# A helical minibinder against a DUF222 protein from Embleya

The target is a DUF222 domain-containing protein from Embleya, and the sequence used here may represent a single domain of it.

Target sequence: MKIGRLTYSVTLVEGLVLSELSRLTGLPPGLRARKLAGRSAGAIGKALQDPGNIGHVTEPAVREWLRVAGEELAAVARLSQALLHARPAEAGEEPRLHRWPVEAGESFDITHEWLDTAQSTVDDAIRQVDRSRVPSRV

The site runs along the target's N-terminal helix and extends to neighbouring loops and helices. The binder has 71 residues and forms three helices.

Starting binder: LHAELLFRAIKVDPVVATHQLYVLKTELKKTKKALKKTKSKFVREILRTYIRELKENIRFVERVNAMVKAS

Folding the sequences together gives this model.
């Protein structure tokens, strides 16, 4: 089922961000991997985008990676929230999950097309986070 | 299923694996609890399938992590 594959990919992008944070030096305490370990894409992304954390980082390549990773995790978090509020389709309908409104006036169906798009979004996030990594120094 | 993900995300390391296992095992526990509370035959089938996929994901990450440590 596509949901299990999506879950795997979400945990992978979260993990890749934590791995890069564990390799970088000069990070403020709020961005240390041990502080963020086990947290969701939303929590990690918020920490990466927090001006109180970013303001302490001077290395341009690190700042750019933080920006990319923070933006990608925010996009992934929105997908995860949609799944948390999903409900099963009614009897006699196509097998799918309905998303309840998170904000006033919004609802939509979690369909095969939505899941394919979500998977593509997360796969792109994995690529962007990986491609923007700061090169290791030997 | 996971071959494509492994091929594209070849940088699974102990930090990645530790995080993935924590989150996947937590999700597995939550999904098992939801299955106990759910009466709908349709939803129960979805949850059983998801449980199976989560177990497969956990086994896959454990195997990849073991191979990384062995190299």
């Amino acid at each position: 089922m596509k949901i299990g594959r999506l879950t795997y990919s979400v945990t992978l992008v979260e993990g890749l961000v934590l791995s890069e944070l564990s390799r970088l030096t000069g990070l403020p305490p709020g961005l240390r991997a041990r502080k963020l370990a086990g947290r969701s894409a939303g929590a990690i992304g918020k920490a990466l985008q927090d001006p109180g954390n970013i303001g302490h980082v001077t290395e341009p390549a690190v700042r750019e990676w933080l920006r990319v990773a923070g933006e990608e995790l925010a996009a992934v978090a929105r997908l995860s929230q949609a799944l948390l509020h999903a409900r099963p389709a009614e009897a006699g309908e196509e097998p799918r999950l309905h998303r309840w409104p998170v904000e006033a006036g919004e609802s939509f169906d979690i369909t095969h097309e939505w899941l394919d798009t979500a998977q593509s979004t997360v796969d792109d996030a994995i690529r962007q986070v990986d491609r923007s990594r700061v090169p290791s120094r030997v | 299923l996971h071959a494509e993900l492994l091929f594209r995300a070849i940088k699974v390391d102990p930090v990645v694996a530790t995080h993935q296992l924590y989150v996947l095992k937590t999700e597995l526990k939550k999904t098992k609890k939801a299955l106990k509370k759910t009466k709908s035959k349709f939803v129960r089938e979805i949850l059983r399938t998801y449980i199976r996929e989560l177990k497969e994901n956990i086994r896959f990450v454990e195997r990849v992590n073991a191979m990384v440590k062995a190299s």

All structures and binding effects described here are computed predictions, not measurements. Each round mutates the baseline, meaning the best design so far, and only improvements are carried forward.

## Around target Tyr8 and Thr11

In round 1, following p.Asn57Gln and p.Phe60Leu in the binder's third helix, the target is predicted to be bound far worse than by the baseline. Gln57 preserves the hydrogen bond to the backbone of target Gly4 and the contact with target Tyr8. Leu60, however, loses the hold that Phe60 has on Tyr8, and binder Val61 also leaves that ring as the binder moves. The missing aromatic partner is a plausible cause, although neither mutation is tested alone.

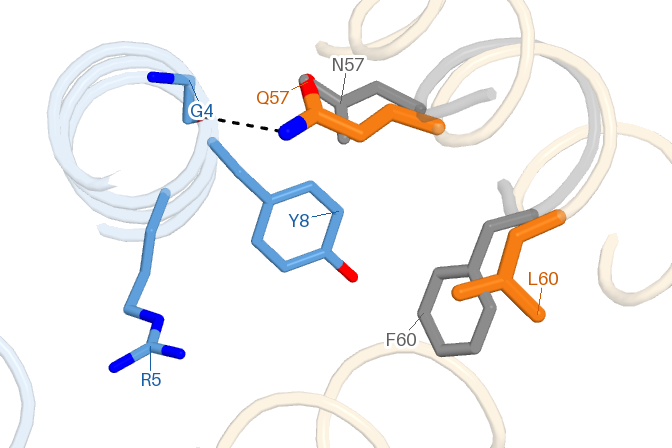
Binder p.Asn57Gln and p.Phe60Leu, with old side chains gray, new ones orange, and target Gly4, Arg5 and Tyr8 blue. The close-ups each come from a single predicted structure, whose polar contacts are dashed; only those that persist from model to model count as bonds in the text.

Round 2 places p.His2Asn in the binder's N-terminal loop and leaves predicted binding about as it is. Neither side chain engages the target consistently. Binder Arg8 picks up contacts with target Tyr8 and Ser9, without evident benefit.

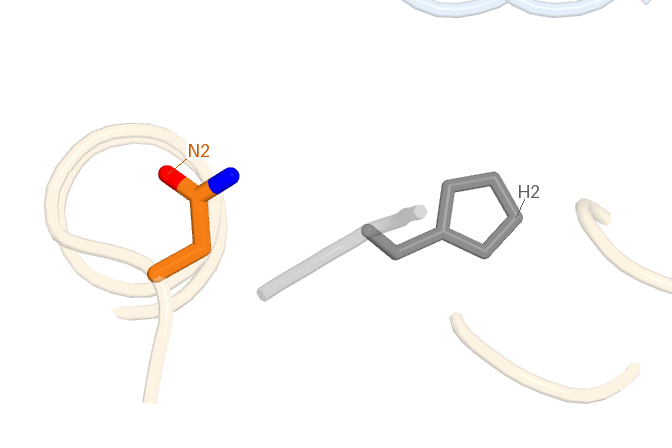
Binder p.His2Asn, with the old binder superimposed on the new pose and no target residue near enough to draw.

The computed outcome of round 3, p.Leu24Tyr in the second helix, is a loss against the baseline. Leucine rests against target Thr11, while tyrosine also hydrogen-bonds to it and reaches Thr7. Yet binder Tyr50 loses its hydrogen bond to Thr7 and its contact with Gly4, and binder Gln20 leaves target Leu12. The larger ring seems to make its contacts at its neighbours' expense.

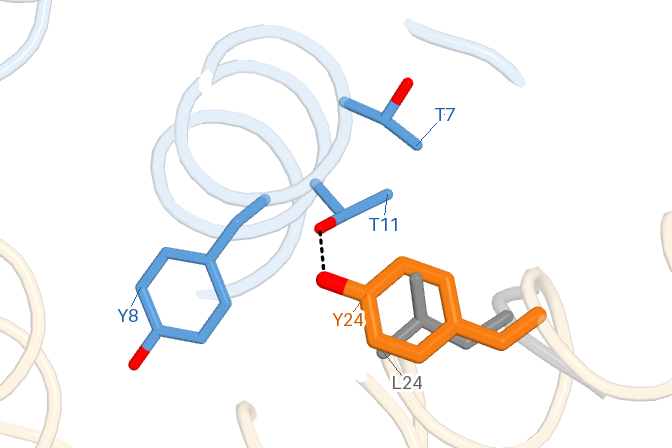
Binder p.Leu24Tyr beside target Thr7, Tyr8 and Thr11.

Checked in silico, round 4, with p.Leu5Pro and p.Val12Met in the first helix, looks like a wash. The binder repositions, giving up the contact of Leu5 with target Tyr8 and the faint one of Val12 with target Leu12. Neither replacement finds a lasting partner. Since proline usually disturbs helices, this stretch probably contributes little in the starting arrangement.

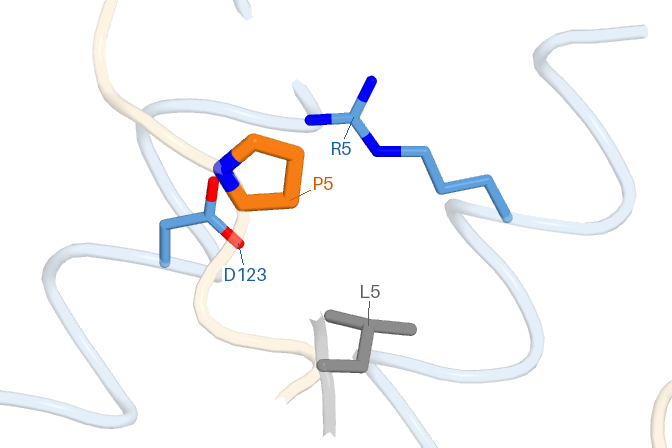
Binder p.Leu5Pro near target Arg5 and Asp123, with the old binder superimposed on the new pose.

## The target's flanking loops

In round 5, following p.Phe42Tyr in the third helix, the target is expected to be bound about as well as by the baseline. Neither ring makes a persistent contact. The binder settles differently and its Ile46 meets target Leu97, but the starting design remains the baseline.

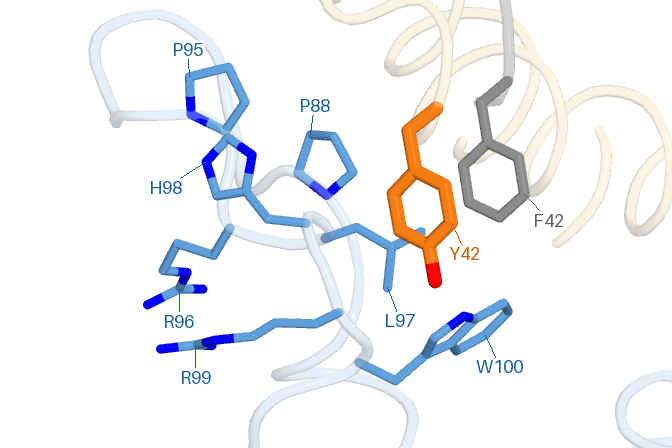
Binder p.Phe42Tyr near target Pro88 and the stretch from Pro95 to Trp100.

Round 6 combines p.Leu6Ala in the first helix with p.Val23Met in the second, and strengthens predicted binding. Position 6 has no stable target partner before or after. Val23 reaches only target Thr11, whereas the longer, flexible methionine also extends to Arg39 and Ser40 in a target loop. That reach may explain the gain, but a contribution from Ala6 cannot be excluded. Both mutations enter the baseline.

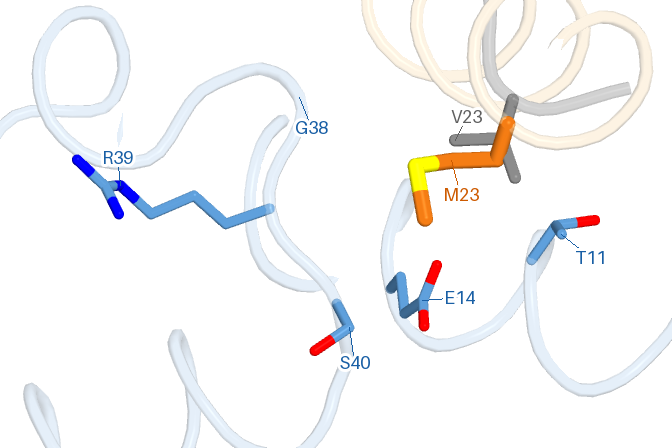
Binder p.Val23Met among target Thr11, Glu14, Gly38, Arg39 and Ser40.

Against this new baseline, the modelled outcome of round 7, p.Phe42Lys, is a wash. Binder Phe42 now lies against target Pro95, while lysine only grazes Gly92. Aromatic rings often pair well with proline, but this pairing appears dispensable.

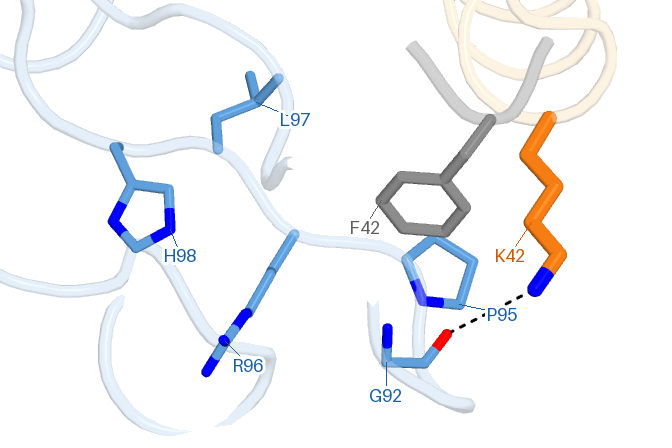
Binder p.Phe42Lys near target Gly92 and Pro95 through His98.

Round 8, with p.His2Glu and p.Met23Tyr, looks like a large downgrade in silico. Glu2 loses histidine's glancing contact with target Arg5. Tyr23 lies against target Thr7 and Thr11, abandoning Arg39 and Ser40. As the binder moves, its Lys11 loses a salt bridge to target Asp130 and its His19 parts from target Gly38. A rigid ring may fit poorly at position 23, though the new charge at position 2 could also matter.

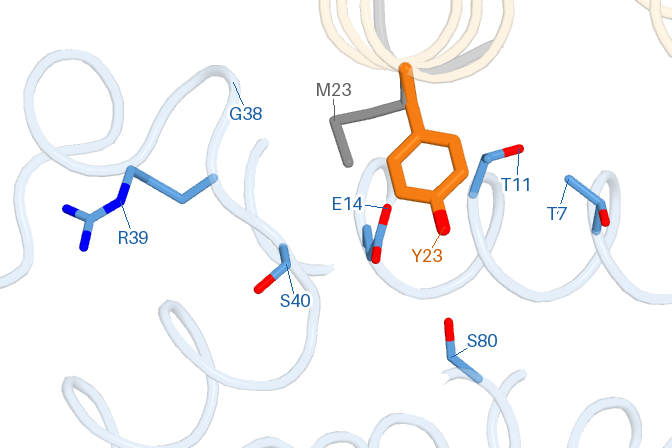
Binder p.Met23Tyr with target Thr7, Thr11, Glu14 and Gly38 through Ser40.

## The face of the binder's second helix

In round 9, following p.Gln20Met, the target is predicted to be bound far better than by the baseline. Binder Gln20 sits among target Tyr8, Thr11 and Leu12, hydrogen-bonding to Thr11 and the Tyr8 backbone. Methionine keeps the same neighbours without those bonds. A ring, a threonine methyl group and a leucine make a largely nonpolar patch, which plausibly suits a thioether better than an amide that must shed water.

The binder also reseats itself. Its Leu1 now lies against target Tyr8 and hydrogen-bonds to it through the binder backbone, while its His2 meets target Leu12. In exchange, binder Lys11, Asp13 and Val15 lose their links to target Asp130, Ser19 and Leu18, respectively. Met20 joins the baseline.

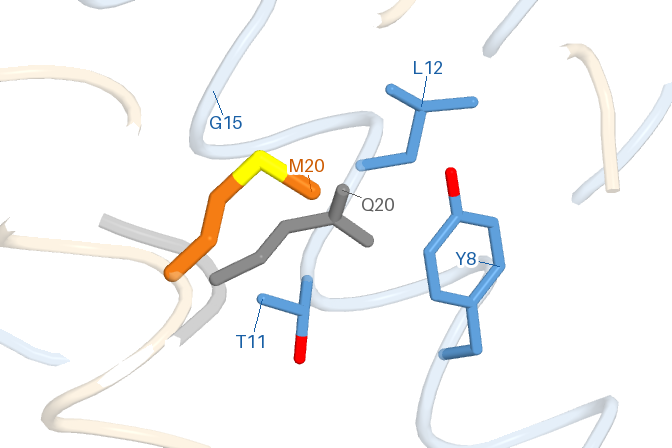
Binder p.Gln20Met against target Tyr8, Thr11, Leu12 and Gly15.

Round 10 reverses a charge with p.Glu27Lys and leaves predicted binding essentially unchanged. A salt bridge to target Arg87 gives way to marginal contacts with Thr7 and Leu84. Meanwhile binder Leu24 meets target Thr11, and binder Glu53 engages target Met1. Either these additions compensate or the bridge is worth little.

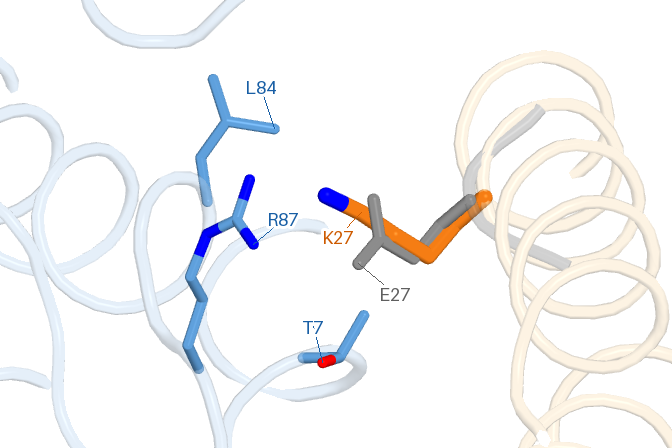
Binder p.Glu27Lys near target Thr7, Leu84 and Arg87.

## The binder's first helix and target Asp130

The computed outcome of round 11, p.Ala9Phe, is a large loss relative to the baseline. Binder Ala9 hydrogen-bonds through its backbone to target Ser19, whereas phenylalanine presses against target Leu16 and Asp130. The binder moves, gaining hydrogen bonds from His2 to target Asp123 and from Asp13 to Ser19, but its Leu1 and His2 release target Tyr8 and Leu12. A small side chain probably permits a close approach that the ring prevents.

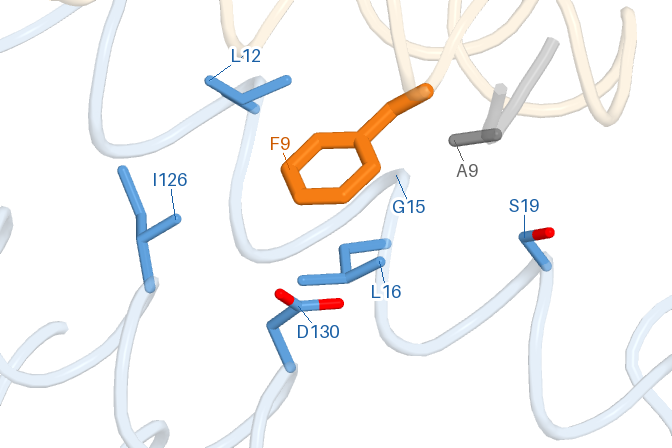
Binder p.Ala9Phe among target Leu12, Leu16, Ser19, Ile126 and Asp130.

Checked computationally, round 12, p.Arg8His, looks like an even trade. Binder Arg8 forms a salt bridge with target Asp130 but also lies against the like charge of Arg133. Histidine merely brushes target Ser19. Removing an attraction together with a repulsion may leave little net change.

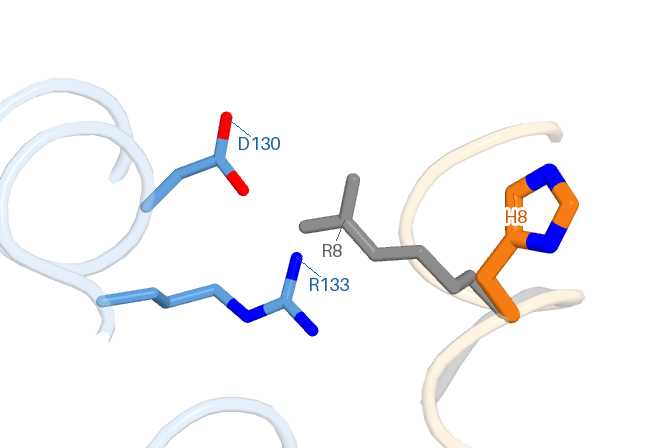
Binder p.Arg8His beside target Asp130 and Arg133.

## Either side of the target's N-terminal helix

In round 13, following p.Met23Ala, the target is expected to be held about as well as by the baseline. Methionine's contact with target Arg39 disappears, and alanine only skims Thr11 and Glu14. Binder Met20 and Leu24 gain contacts with target Gly15 and Thr11, respectively. Whatever its role in round 6, a long side chain at position 23 appears unnecessary in this arrangement.

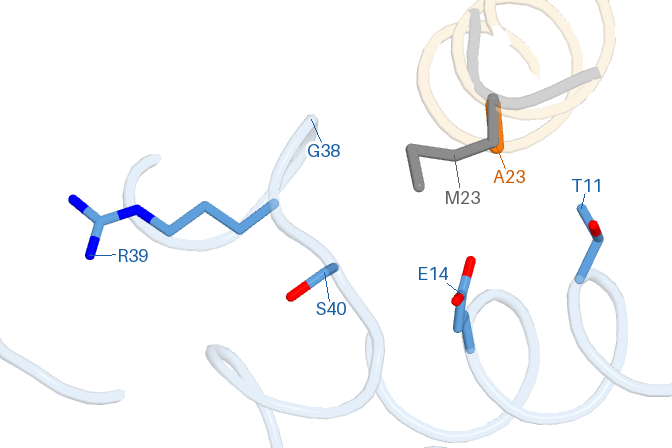
Binder p.Met23Ala with target Thr11, Glu14 and Gly38 through Ser40.

Round 14 puts p.Leu5His in the first helix and greatly weakens predicted binding. Binder Leu5 lies at the fringe of target Leu16, Ile126 and Asp130, and histidine keeps none of these contacts. The binder reorients, so that its Asp13 and Val15 engage the target around Ser19 while its Leu1 and His2 leave Tyr8 and Leu12. A polar ring may suit this partly hydrophobic spot poorly. The tolerance of proline in round 4 belongs to an earlier arrangement, in which Leu5 faces Tyr8.

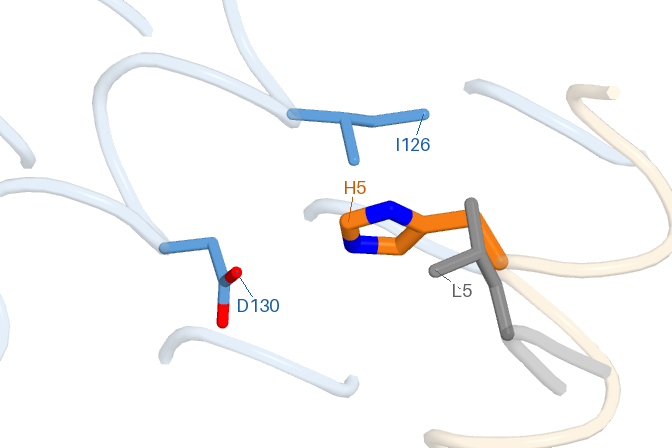
Binder p.Leu5His near target Ile126 and Asp130, with the old binder superimposed on the new pose.

For round 15, p.Met23Asn with p.Leu24Tyr, the modelled outcome against the baseline is a loss. Asn23 exchanges contact with target Arg39 for hydrogen bonds to Thr11 and Glu14. Tyr24 turns leucine's light contacts with target Thr7, Tyr8 and Thr11 into close ones and bonds to the Tyr8 backbone. Binder Leu1 and Met20, however, both lose Tyr8. Crowding by Tyr24 would echo round 3, although Asn23 may share responsibility.

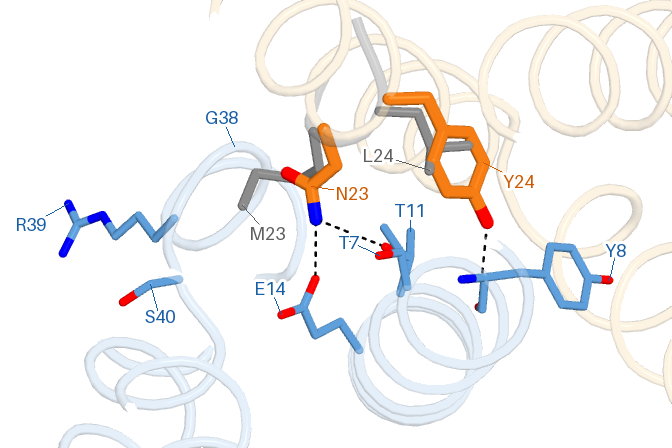
Binder p.Met23Asn and p.Leu24Tyr beside target Thr7, Tyr8, Thr11, Glu14 and Arg39.

Round 16, pairing p.Leu5Ile with p.Leu47His in the third helix, looks like a steep downgrade in silico. Ile5 sits more closely than leucine against target Leu16 and Ile126, and position 47 has no regular target partner in either form. Binder Leu1 loses target Tyr8 and binder Glu27 loses target Arg87, despite new contacts with target Met1 and Asp123. The mutated residues' own contacts do not explain the loss. His47 might disturb the binder's internal packing, but its effect is not isolated.

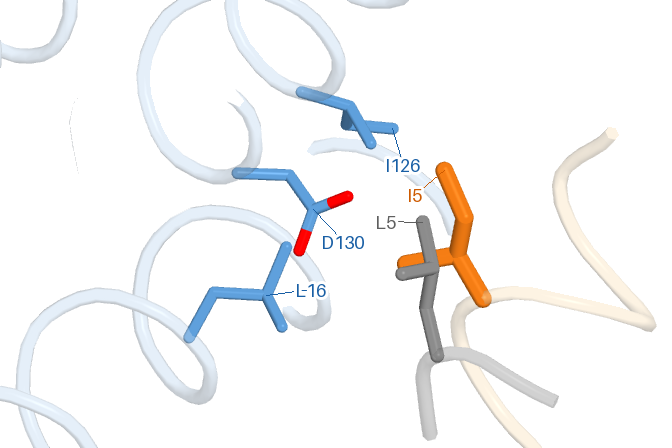
Binder p.Leu5Ile beside target Leu16, Ile126 and Asp130.

## The interface as a whole

The best design is the baseline from round 9, carrying p.Leu6Ala, p.Gln20Met and p.Val23Met. It is predicted to bind far better than the starting design, and its interface is modelled with confidence.

Final binder: LHAELAFRAIKVDPVVATHMLYMLKTELKKTKKALKKTKSKFVREILRTYIRELKENIRFVERVNAMVKAS

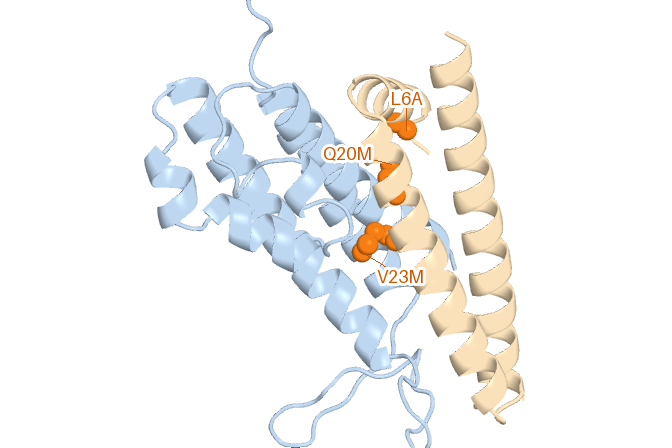
The final complex, with the target pale blue, the binder pale orange and the side chains changed from the start as orange spheres.

The predictions favor a binder that surrounds target Tyr8, here with Leu1, Met20, Asn57, Phe60 and Val61. The clearest preference is for flexible, nonpolar methionine over glutamine at position 20. Binder position 9 is best kept small, and position 5 favors leucine over histidine. Paired mutations suggest, less firmly, keeping position 60 aromatic and position 47 hydrophobic. Binder Asp13, His19 and Tyr50 supply polar links to target Arg34, Glu14 and Thr7, respectively, though none is tested by substitution.

Binder positions 8, 27 and 42 tolerate the changes tried, and position 23 accepts methionine or alanine. The predictions disfavor tyrosine at position 24, and possibly at 23. They also argue against adding local contacts at the cost of those around target Tyr8, since every predicted loss after the arrival of Met20 coincides with binder Leu1 leaving that ring.